Substitutions in a nanobody directed at a ribosomal-protein-alanine N-acetyltransferase

The target was a ribosomal-protein-alanine N-acetyltransferase from Bacillaceae, possibly a single domain of the protein. Its site comprised a helical face, a stretch of β-sheet and the surrounding loops. The binder was a 119-residue nanobody. All structures and binding effects were computed, not measured.

Target sequence: MFMTERCELLAISAKDYESVLMLYVDEDVRKYLDGTVDEISFAIRFQMMLESNHYWTVRLKATNEFIGLVCLDTGHDRINTEIGYQFLPAFWGKGYAKEVIEKVIEYGFHSLNLTTIVAETPTLNERACRLLKRVGMKCEKTLKRFGSDQSMFSIQKGAWHRVNNMINR

Starting nanobody sequence: QVQLVESGGGLVQAGGSLRLSCAASGYISYYNVAGWYRQAPGKERELVAGITLTRGTTYYADSVKGRFTISRDNAKNTVYLQMNSLKPEDTAVYYCAAFGPGPDFYQYWGQGTQVTVSS

Predicted complex (target, then binder):
């Protein structure tokens, strides 16, 4: 468990099933994430999350409301660790995603001793691309995956140290 | 790209057995989760069995529990479905599926293999 200014990040557990399901059946959340997932197929995906050490639920400290899911997992390139995130639409546009992603990047570099963290999103997902740039990631290249153009972003630990010094003022 | 190829389908008499195989090509160790689905004529595709990457945790539809076994061979990058005590109701196209990492969980499907169980 670790915290941001407004959020609490808790290791995913079996009791989180219904909360996490809300993300996977939401058409707006899943628009750029290969669509919604039927509940039967979701149960297998949820078990995979439980077996991972790096999936966290995101809750507001003030209200204990579930607002999202964040992870560090093996990337699509099978080389680098990838950050992934999903937030309920009611909590978009309020800076929660940036706040949480910055904390998870810090954890990845300093607690997990990662040297590079990547993210990948469809190039057409302009909101995600802007968010990744705002947290200090750079677009390294465009790839063709899953029938569409993907933008691959990365950040290295050394670059994060410079960004983190600016953020922590 | 990940490609999934099923094999082992065919015609079998009721009470018989078949073993389905699903081999991945392109990206050898990509599976986080693998599963077998089936679709009978006029029905929706349904999950038959699933298996997780690290612990080998398995899931089975109630209709196949005790008769079907999902397993995995990491060295061959292959997932198996052992189907015993087959019934005419098991007649369907069987699809292998695998899920990628991260919250997007891209789902990869094979082409399917026909299983027909005669009475």
């Amino acid at each position: 468990m670790f915290m941001t200014e407004r959020c609490e990040l808790l290791a995913i557990s079996a009791k989180d099933y219904e909360s996490v399901l809300m993300l996977y059946v939401d058409e707006d959340v899943r628009k750029y994430l290969d669509g919604t997932v039927d509940e039967i197929s979701f149960a297998i995906r949820f078990q995979m999350m439980l077996e991972s050490n790096h999936y966290w639920t995101v809750r507001l400290k003030a209200t204990n409301e579930f607002i999202g899911l964040v992870c560090l997992d093996t990337g699509h390139d099978r080389i680098n660790t990838e950050i992934g995130y999903q937030f309920l639409p009611a909590f978009w546009g309020k800076g929660y995603a940036k706040e949480v992603i910055e904390k998870v990047i810090e954890y990845g570099f300093h607690s997990l001793n990662l040297t590079t963290i990547v993210a990948e999103t469809p190039t057409l997902n302009e909101r995600a691309c802007r968010l990744l740039k705002r947290v200090g990631m750079k677009c390294e290249k465009t790839l063709k995956r899953f029938g569409s153009d993907q933008s691959m972003f990365s950040i290295q630990k050394g670059a994060w140290h410079r960004v983190n010094n600016m953020i922590n003022r | 790209q990940v490609q999934l190829v099923e094999s082992g389908g065919g015609l079998v008499q009721a009470g018989g057995s078949l073993r389905l195989s699903c081999a991945a090509s392109g990206y050898i160790s990509y599976y986080n989760v693998a599963g077998w689905y089936r679709q009978a004529p006029g029905k929706e595709r349904e999950l038959v069995a699933g298996i997780t990457l690290t612990r080998g945790t398995t899931y089975y539809a109630d209709s196949v529990k005790g008769r079907f076994t999902i397993s995995r061979d990491n060295a061959k990058n292959t997932v198996y479905l052992q189907m015993n005590s087959l019934k005419p109701e098991d007649t369907a196209v069987y699809y292998c599926a695998a899920f990628g990492p991260g919250p997007d969980f891209y789902q990869y499907w094979g082409q399917g293999t026909q299983v027909t169980v005669s009475s």

Residues were numbered sequentially along each chain, without an antibody scheme. Every substitution was in the binder, and each mutant was built on and compared with the working design, the best found up to that point.

Y27->D + Y108->W replaced a CDR1 tyrosine lying against target R78 and a CDR3 tyrosine lying against target F146. Under this pair, predicted binding was essentially unaffected, and the starting design was kept. D27 formed a salt bridge with R78 and W108 still met F146, so each may have traded one workable contact for another.

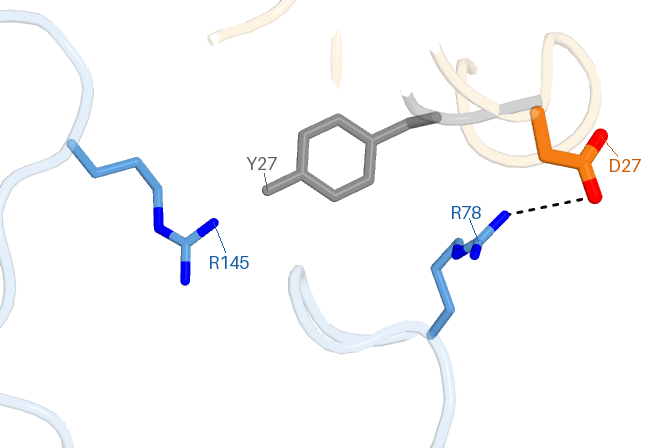
Y27->D near target R78 and R145, with the old side chain gray, the new one orange and target residues blue, as in all close-ups. In every panel, a dashed line is a polar contact in that particular model; the text goes by what most predictions agree on, which may be fewer bonds.

N32->I + G102->N altered a CDR1 residue that grazed target M48 and a CDR3 glycine whose backbone hydrogen-bonded to target Y55 and D73. Compared with the working design, the pair produced far looser predicted binding and was dropped. The mutant could not be placed reliably on the target, and neither substitution could be singled out.

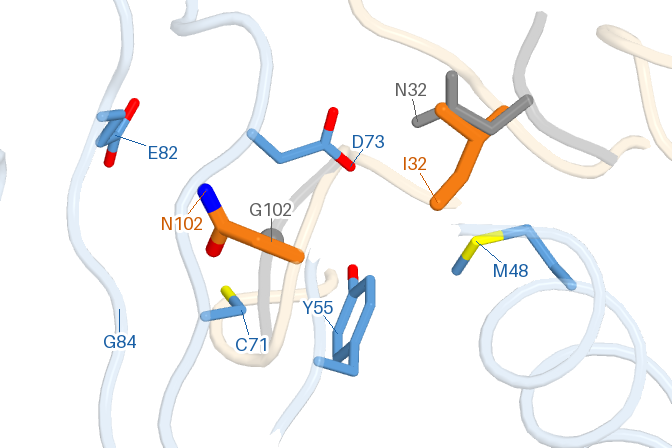
N32->I + G102->N with target M48, Y55, C71, D73, E82 and G84.

P101->A removed a CDR3 proline that rested on target D73 and T74. The variant was predicted to bind about as well and was not retained. A101 made a backbone hydrogen bond to target Y24 and touched R45, M48 and M49, while binder G102 lost its bond to target D73. These gains and losses may have balanced.

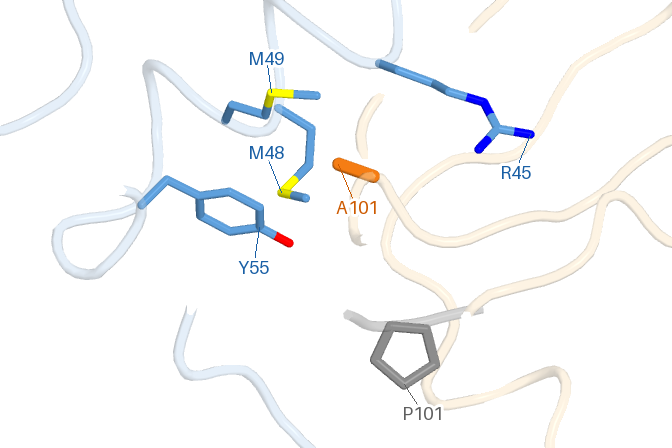
P101->A with target R45, M48, M49 and Y55, the old binder superposed on the new pose.

Y27->R + Y59->D changed the tyrosine beside target R78 and a CDR2 tyrosine with no stable target contact. Per the model, the pair probably lowered affinity, and it was discarded. No dependable pose emerged. Repulsion between binder R27 and target R78 was plausible, but D59 could equally have been responsible.

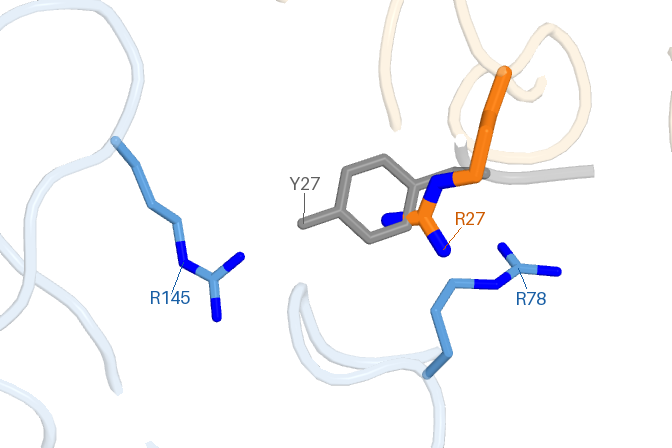
Y27->R near target R78 and R145.

P103->T replaced a CDR3 proline that lay on target G84 and Q86 and hydrogen-bonded through its backbone to target R30. It amounted to a predicted upgrade and entered the working design. T103 made backbone hydrogen bonds to target Y24 and Q86, bonded to the backbone of Y85 and extended its packing to L69 and C71. Threonine offers both a hydroxyl and a methyl group, which may have suited this partly polar patch of sheet and outweighed the loss of a bond between binder D104 and target H76.

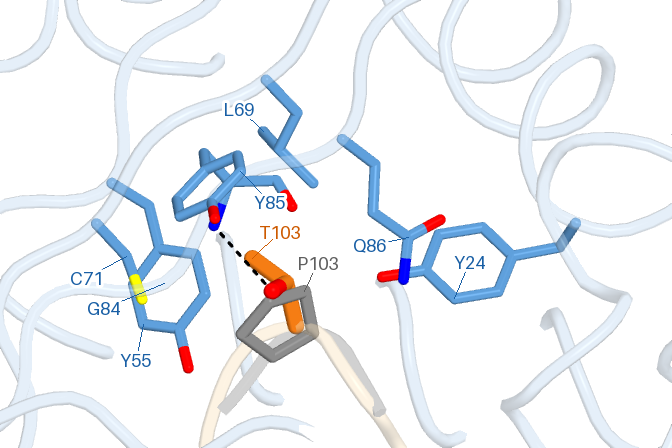
P103->T with target Y24, Y55, L69, C71, G84, Y85 and Q86.

Y106->R exchanged a CDR3 tyrosine in contact with target L33 and F146. The variant's predicted affinity increased, and the arginine was carried forward alongside T103. R106 kept both contacts and added a salt bridge to target D34. Its long aliphatic stem apparently replaced the ring's packing while its charged tip paired with the acid.

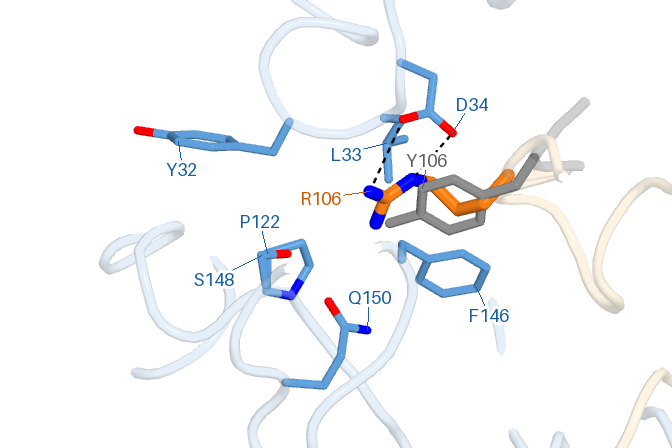
Y106->R with target Y32, L33, D34, P122, F146, S148 and Q150.

Q107->D altered the next CDR3 residue, whose backbone hydrogen-bonded to target D34. Under this substitution, modelled binding was worse, and Q107 was kept. D107 formed a salt bridge with target R45 but no longer bonded to D34. An acid so close to D34 may have cost more than the new bridge returned.

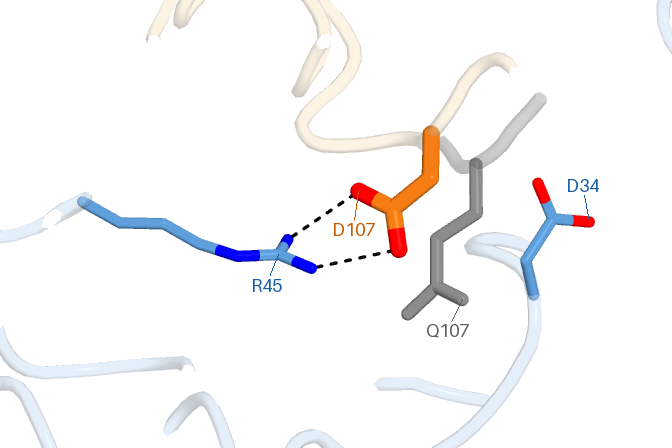
Q107->D with target D34 and R45.

Y30->D + N32->F changed two CDR1 residues, the first leaning on target R78 and the second just reaching target M48. Relative to the working design, the pair gave looser computed binding and was set aside. Neither new residue held a contact, and binder R55 lost its backbone bond to target E51, as did binder P101 its packing on target H76. These uncompensated losses probably mattered, though they could not be assigned to one substitution.

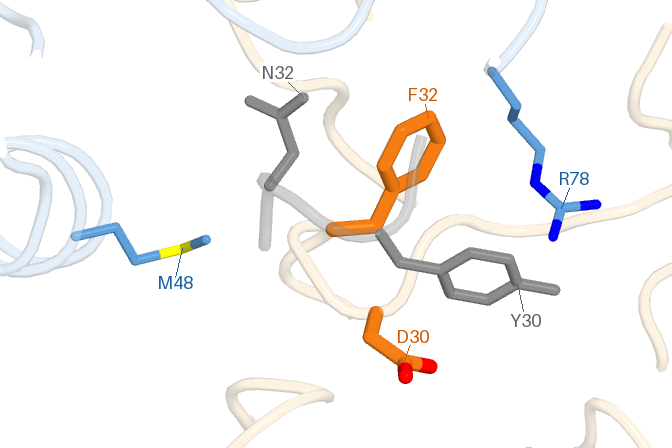
Y30->D + N32->F with target M48 and R78.

D104->H + R106->Q replaced a CDR3 aspartate, which touched target L33 and was backbone-bonded to target R30, together with the arginine bridging to target D34. The variant was predicted to bind far worse and was dropped. H104 lay on L33 and F146 without the R30 bond, and Q106 made only a neutral hydrogen bond to D34. The pose shifted, and binder Y37 lost its bond to target S41. Removing both charges may have unseated the loop.

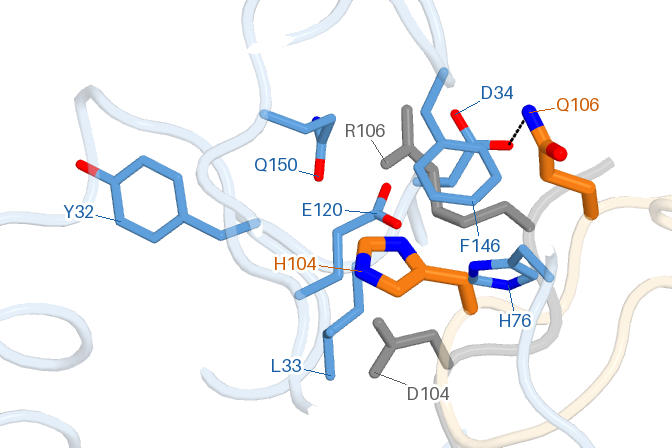
D104->H + R106->Q with target Y32, L33, D34, H76, E120, F146 and Q150.

G102->W put the largest side chain on the glycine whose backbone bonded to target Y55 and D73. The model indicated a probable steep fall in affinity, and the glycine stayed. W102 packed against target M48 and Y55, but both backbone bonds disappeared, along with the packing of binder T103 on target Y85. The side chain likely kept the loop from seating closely.

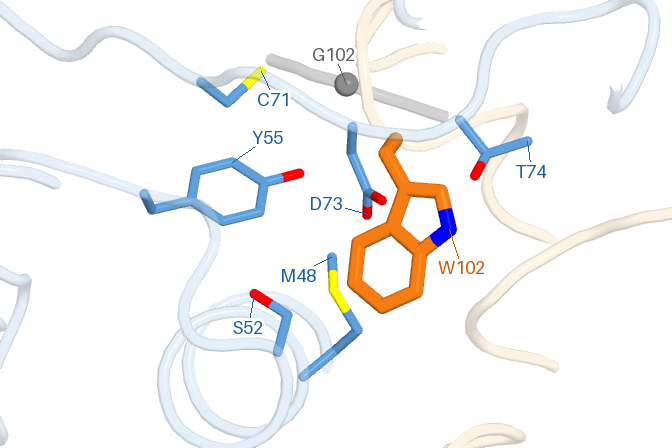
G102->W with target M48, S52, Y55, C71, D73 and T74.

Y31->N + T103->P replaced a CDR1 tyrosine resting on target T74 and returned the threonine on the target's sheet to proline. This was a large predicted upgrade, and the mutant, which retained R106, became the working design. N31 hydrogen-bonded to target H54 and D73, and binder Y27 now reached T74. P103 kept the backbone bonds to target Y24 and Q86, though not the L69 contact or the bond to Y85. The small amide plausibly gave CDR1 a polar anchor, but its contribution was not separated from the proline's.

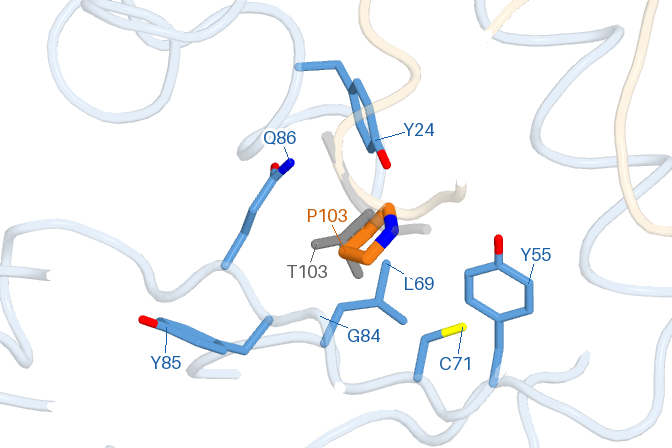
T103->P with target Y24, Y55, L69, C71, G84, Y85 and Q86.

S29->F enlarged a CDR1 serine that only brushed target D73. The variant's predicted affinity was maintained, and the working design was left unchanged. F29 found no lasting partner, and binder Y27 slipped off target T74. Position 29 seemed peripheral to the interface.

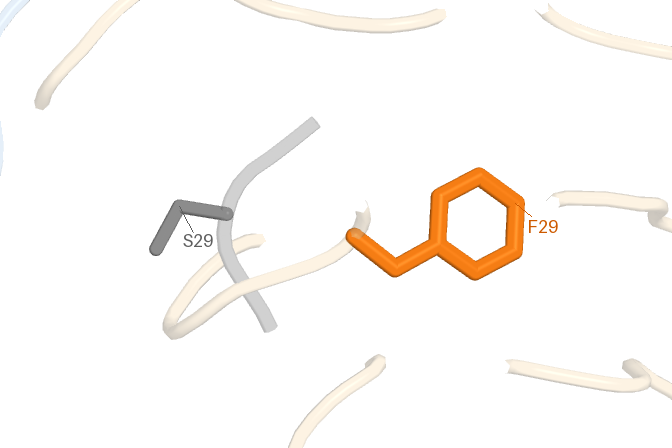
S29->F with the old binder superposed on the new pose and no target residue near enough to draw.

D104->Y replaced the aspartate that touched target L33, was backbone-bonded to R30 and by now also hydrogen-bonded to Q86. Under this substitution, predicted binding was much worse, so D104 was kept. Y104 preserved the R30 bond, packed on target L33, G84 and Q86 and bonded to the backbone of Y85. However, the side-chain bond to Q86 was gone, and in CDR1, N31 left target H54 and Y27 left target T74. A bulky neutral ring may have disturbed the wider fit.

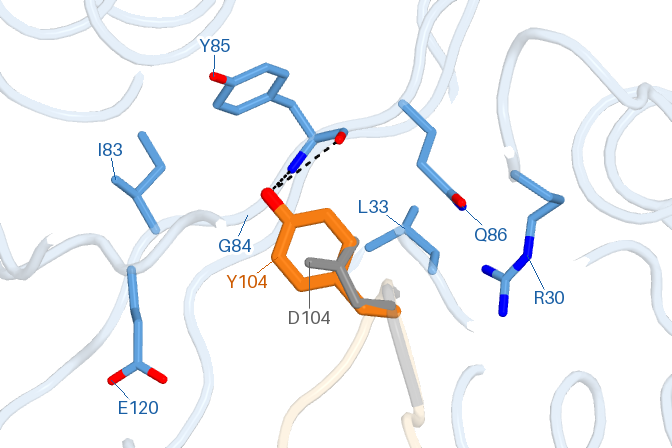
D104->Y with target R30, L33, I83, G84, Y85, Q86 and E120.

Y108->F removed the hydroxyl from the tyrosine against target F146. Compared with the working design, it produced far looser modelled binding and was rejected. F108 still met F146, while the same CDR1 contacts with target H54 and T74 were lost. The local contacts did not explain so large an effect, particularly as tryptophan had been tolerated here in an earlier pair.

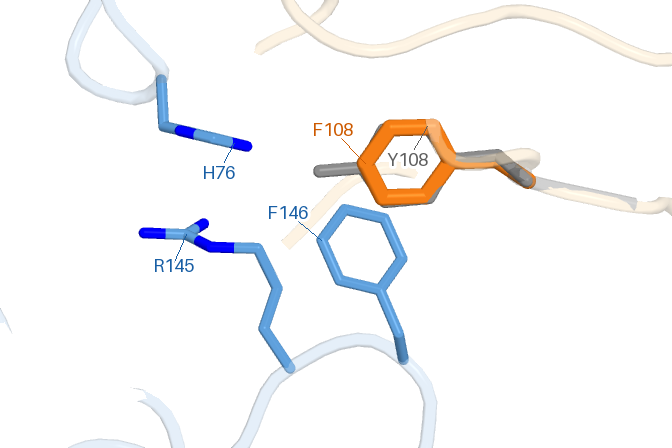
Y108->F with target H76, R145 and F146.

G102->S added a small side chain to the glycine, which at this stage lightly touched target Y55 and C71. The variant was predicted to bind far worse and was not kept. S102 hydrogen-bonded to Y55, but CDR1 again lost hold of target H54 and T74. Since even serine was costly, the loop may have needed glycine's backbone freedom or lack of bulk.

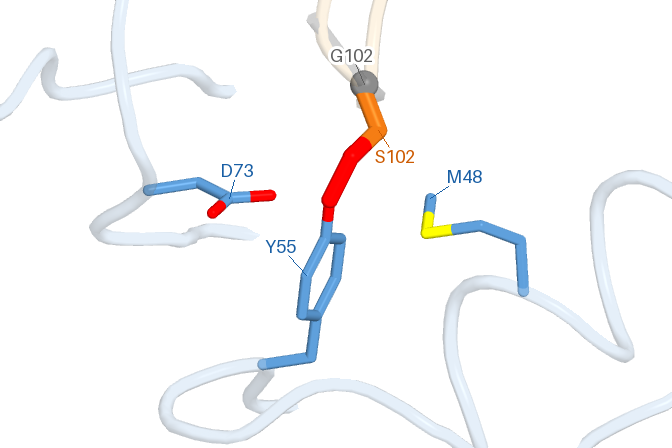
G102->S with target M48, Y55 and D73.

T57->R + G102->N changed that glycine along with a CDR2 threonine that lay on target Q47 and hydrogen-bonded to target E51. Per the model, the pair probably reduced affinity greatly, and it was discarded. R57 stayed on Q47 but lost the E51 bond and formed no salt bridge. N102 bonded to target Y55 and E82, while the CDR1 contacts with H54 and T74 lapsed. The result fitted a need for glycine at 102, although R57 may have contributed.

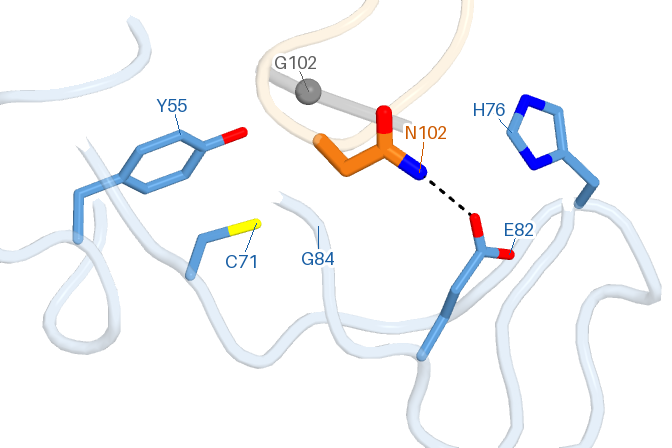
G102->N with target Y55, C71, H76, E82 and G84.

G50->A + R106->K altered a CDR2 glycine skimming target I44 and the arginine that bridged to target D34, packed on L33 and F146 and now also bonded to the backbone of Y32. It was a large predicted downgrade and was not adopted. A50 packed on I44, but K106 only grazed target D34, S148 and Q150, and the same CDR1 contacts were lost. Lysine perhaps could not reproduce the multiple bonds of arginine's guanidinium group, though crowding by A50 was not excluded.

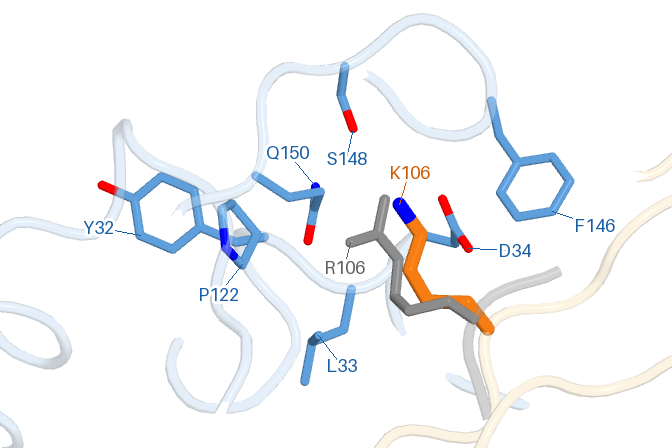
R106->K with target Y32, L33, D34, P122, F146, S148 and Q150.

The best design overall differed from the start by Y31->N + Y106->R, with position 103 back at proline. It was predicted to bind far better than the starting nanobody, with a confidently modelled interface.

Final nanobody sequence: QVQLVESGGGLVQAGGSLRLSCAASGYISYNNVAGWYRQAPGKERELVAGITLTRGTTYYADSVKGRFTISRDNAKNTVYLQMNSLKPEDTAVYYCAAFGPGPDFRQYWGQGTQVTVSS

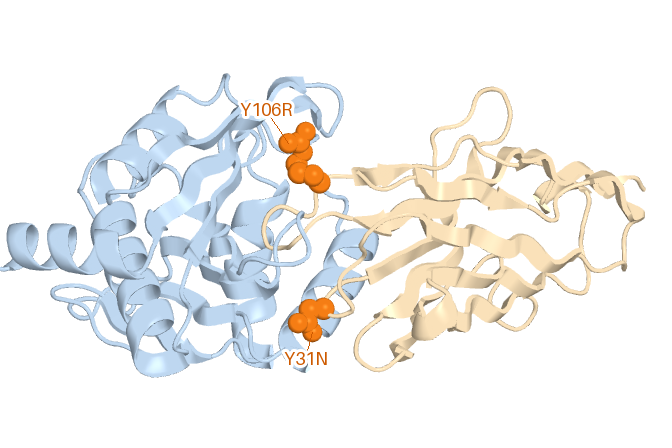
The whole final complex, with the target pale blue, the binder pale orange and side chains differing from the start as orange spheres.

The predictions favored an interface centered on CDR3: glycine at 102, proline or threonine at 103 against the target's sheet, aspartate at 104 by target R30 and Q86, and arginine at 106 spanning target L33, D34 and F146. Glutamine was preferred to aspartate at 107, and tyrosine to phenylalanine at 108. In CDR1, the best design had a small polar residue at 31 bonding to target H54 and D73. Positions never varied alone completed the modelled interface, with hydrophobic V33, L47 and F105 on the target helix bearing I44 and M48, and the hydroxyls of T52, T54 and T57 around target E51. The predictions disfavored side chains at 102, large rings at 104 and an acid beside target D34, and new local contacts did not rescue mutants that gave up established ones.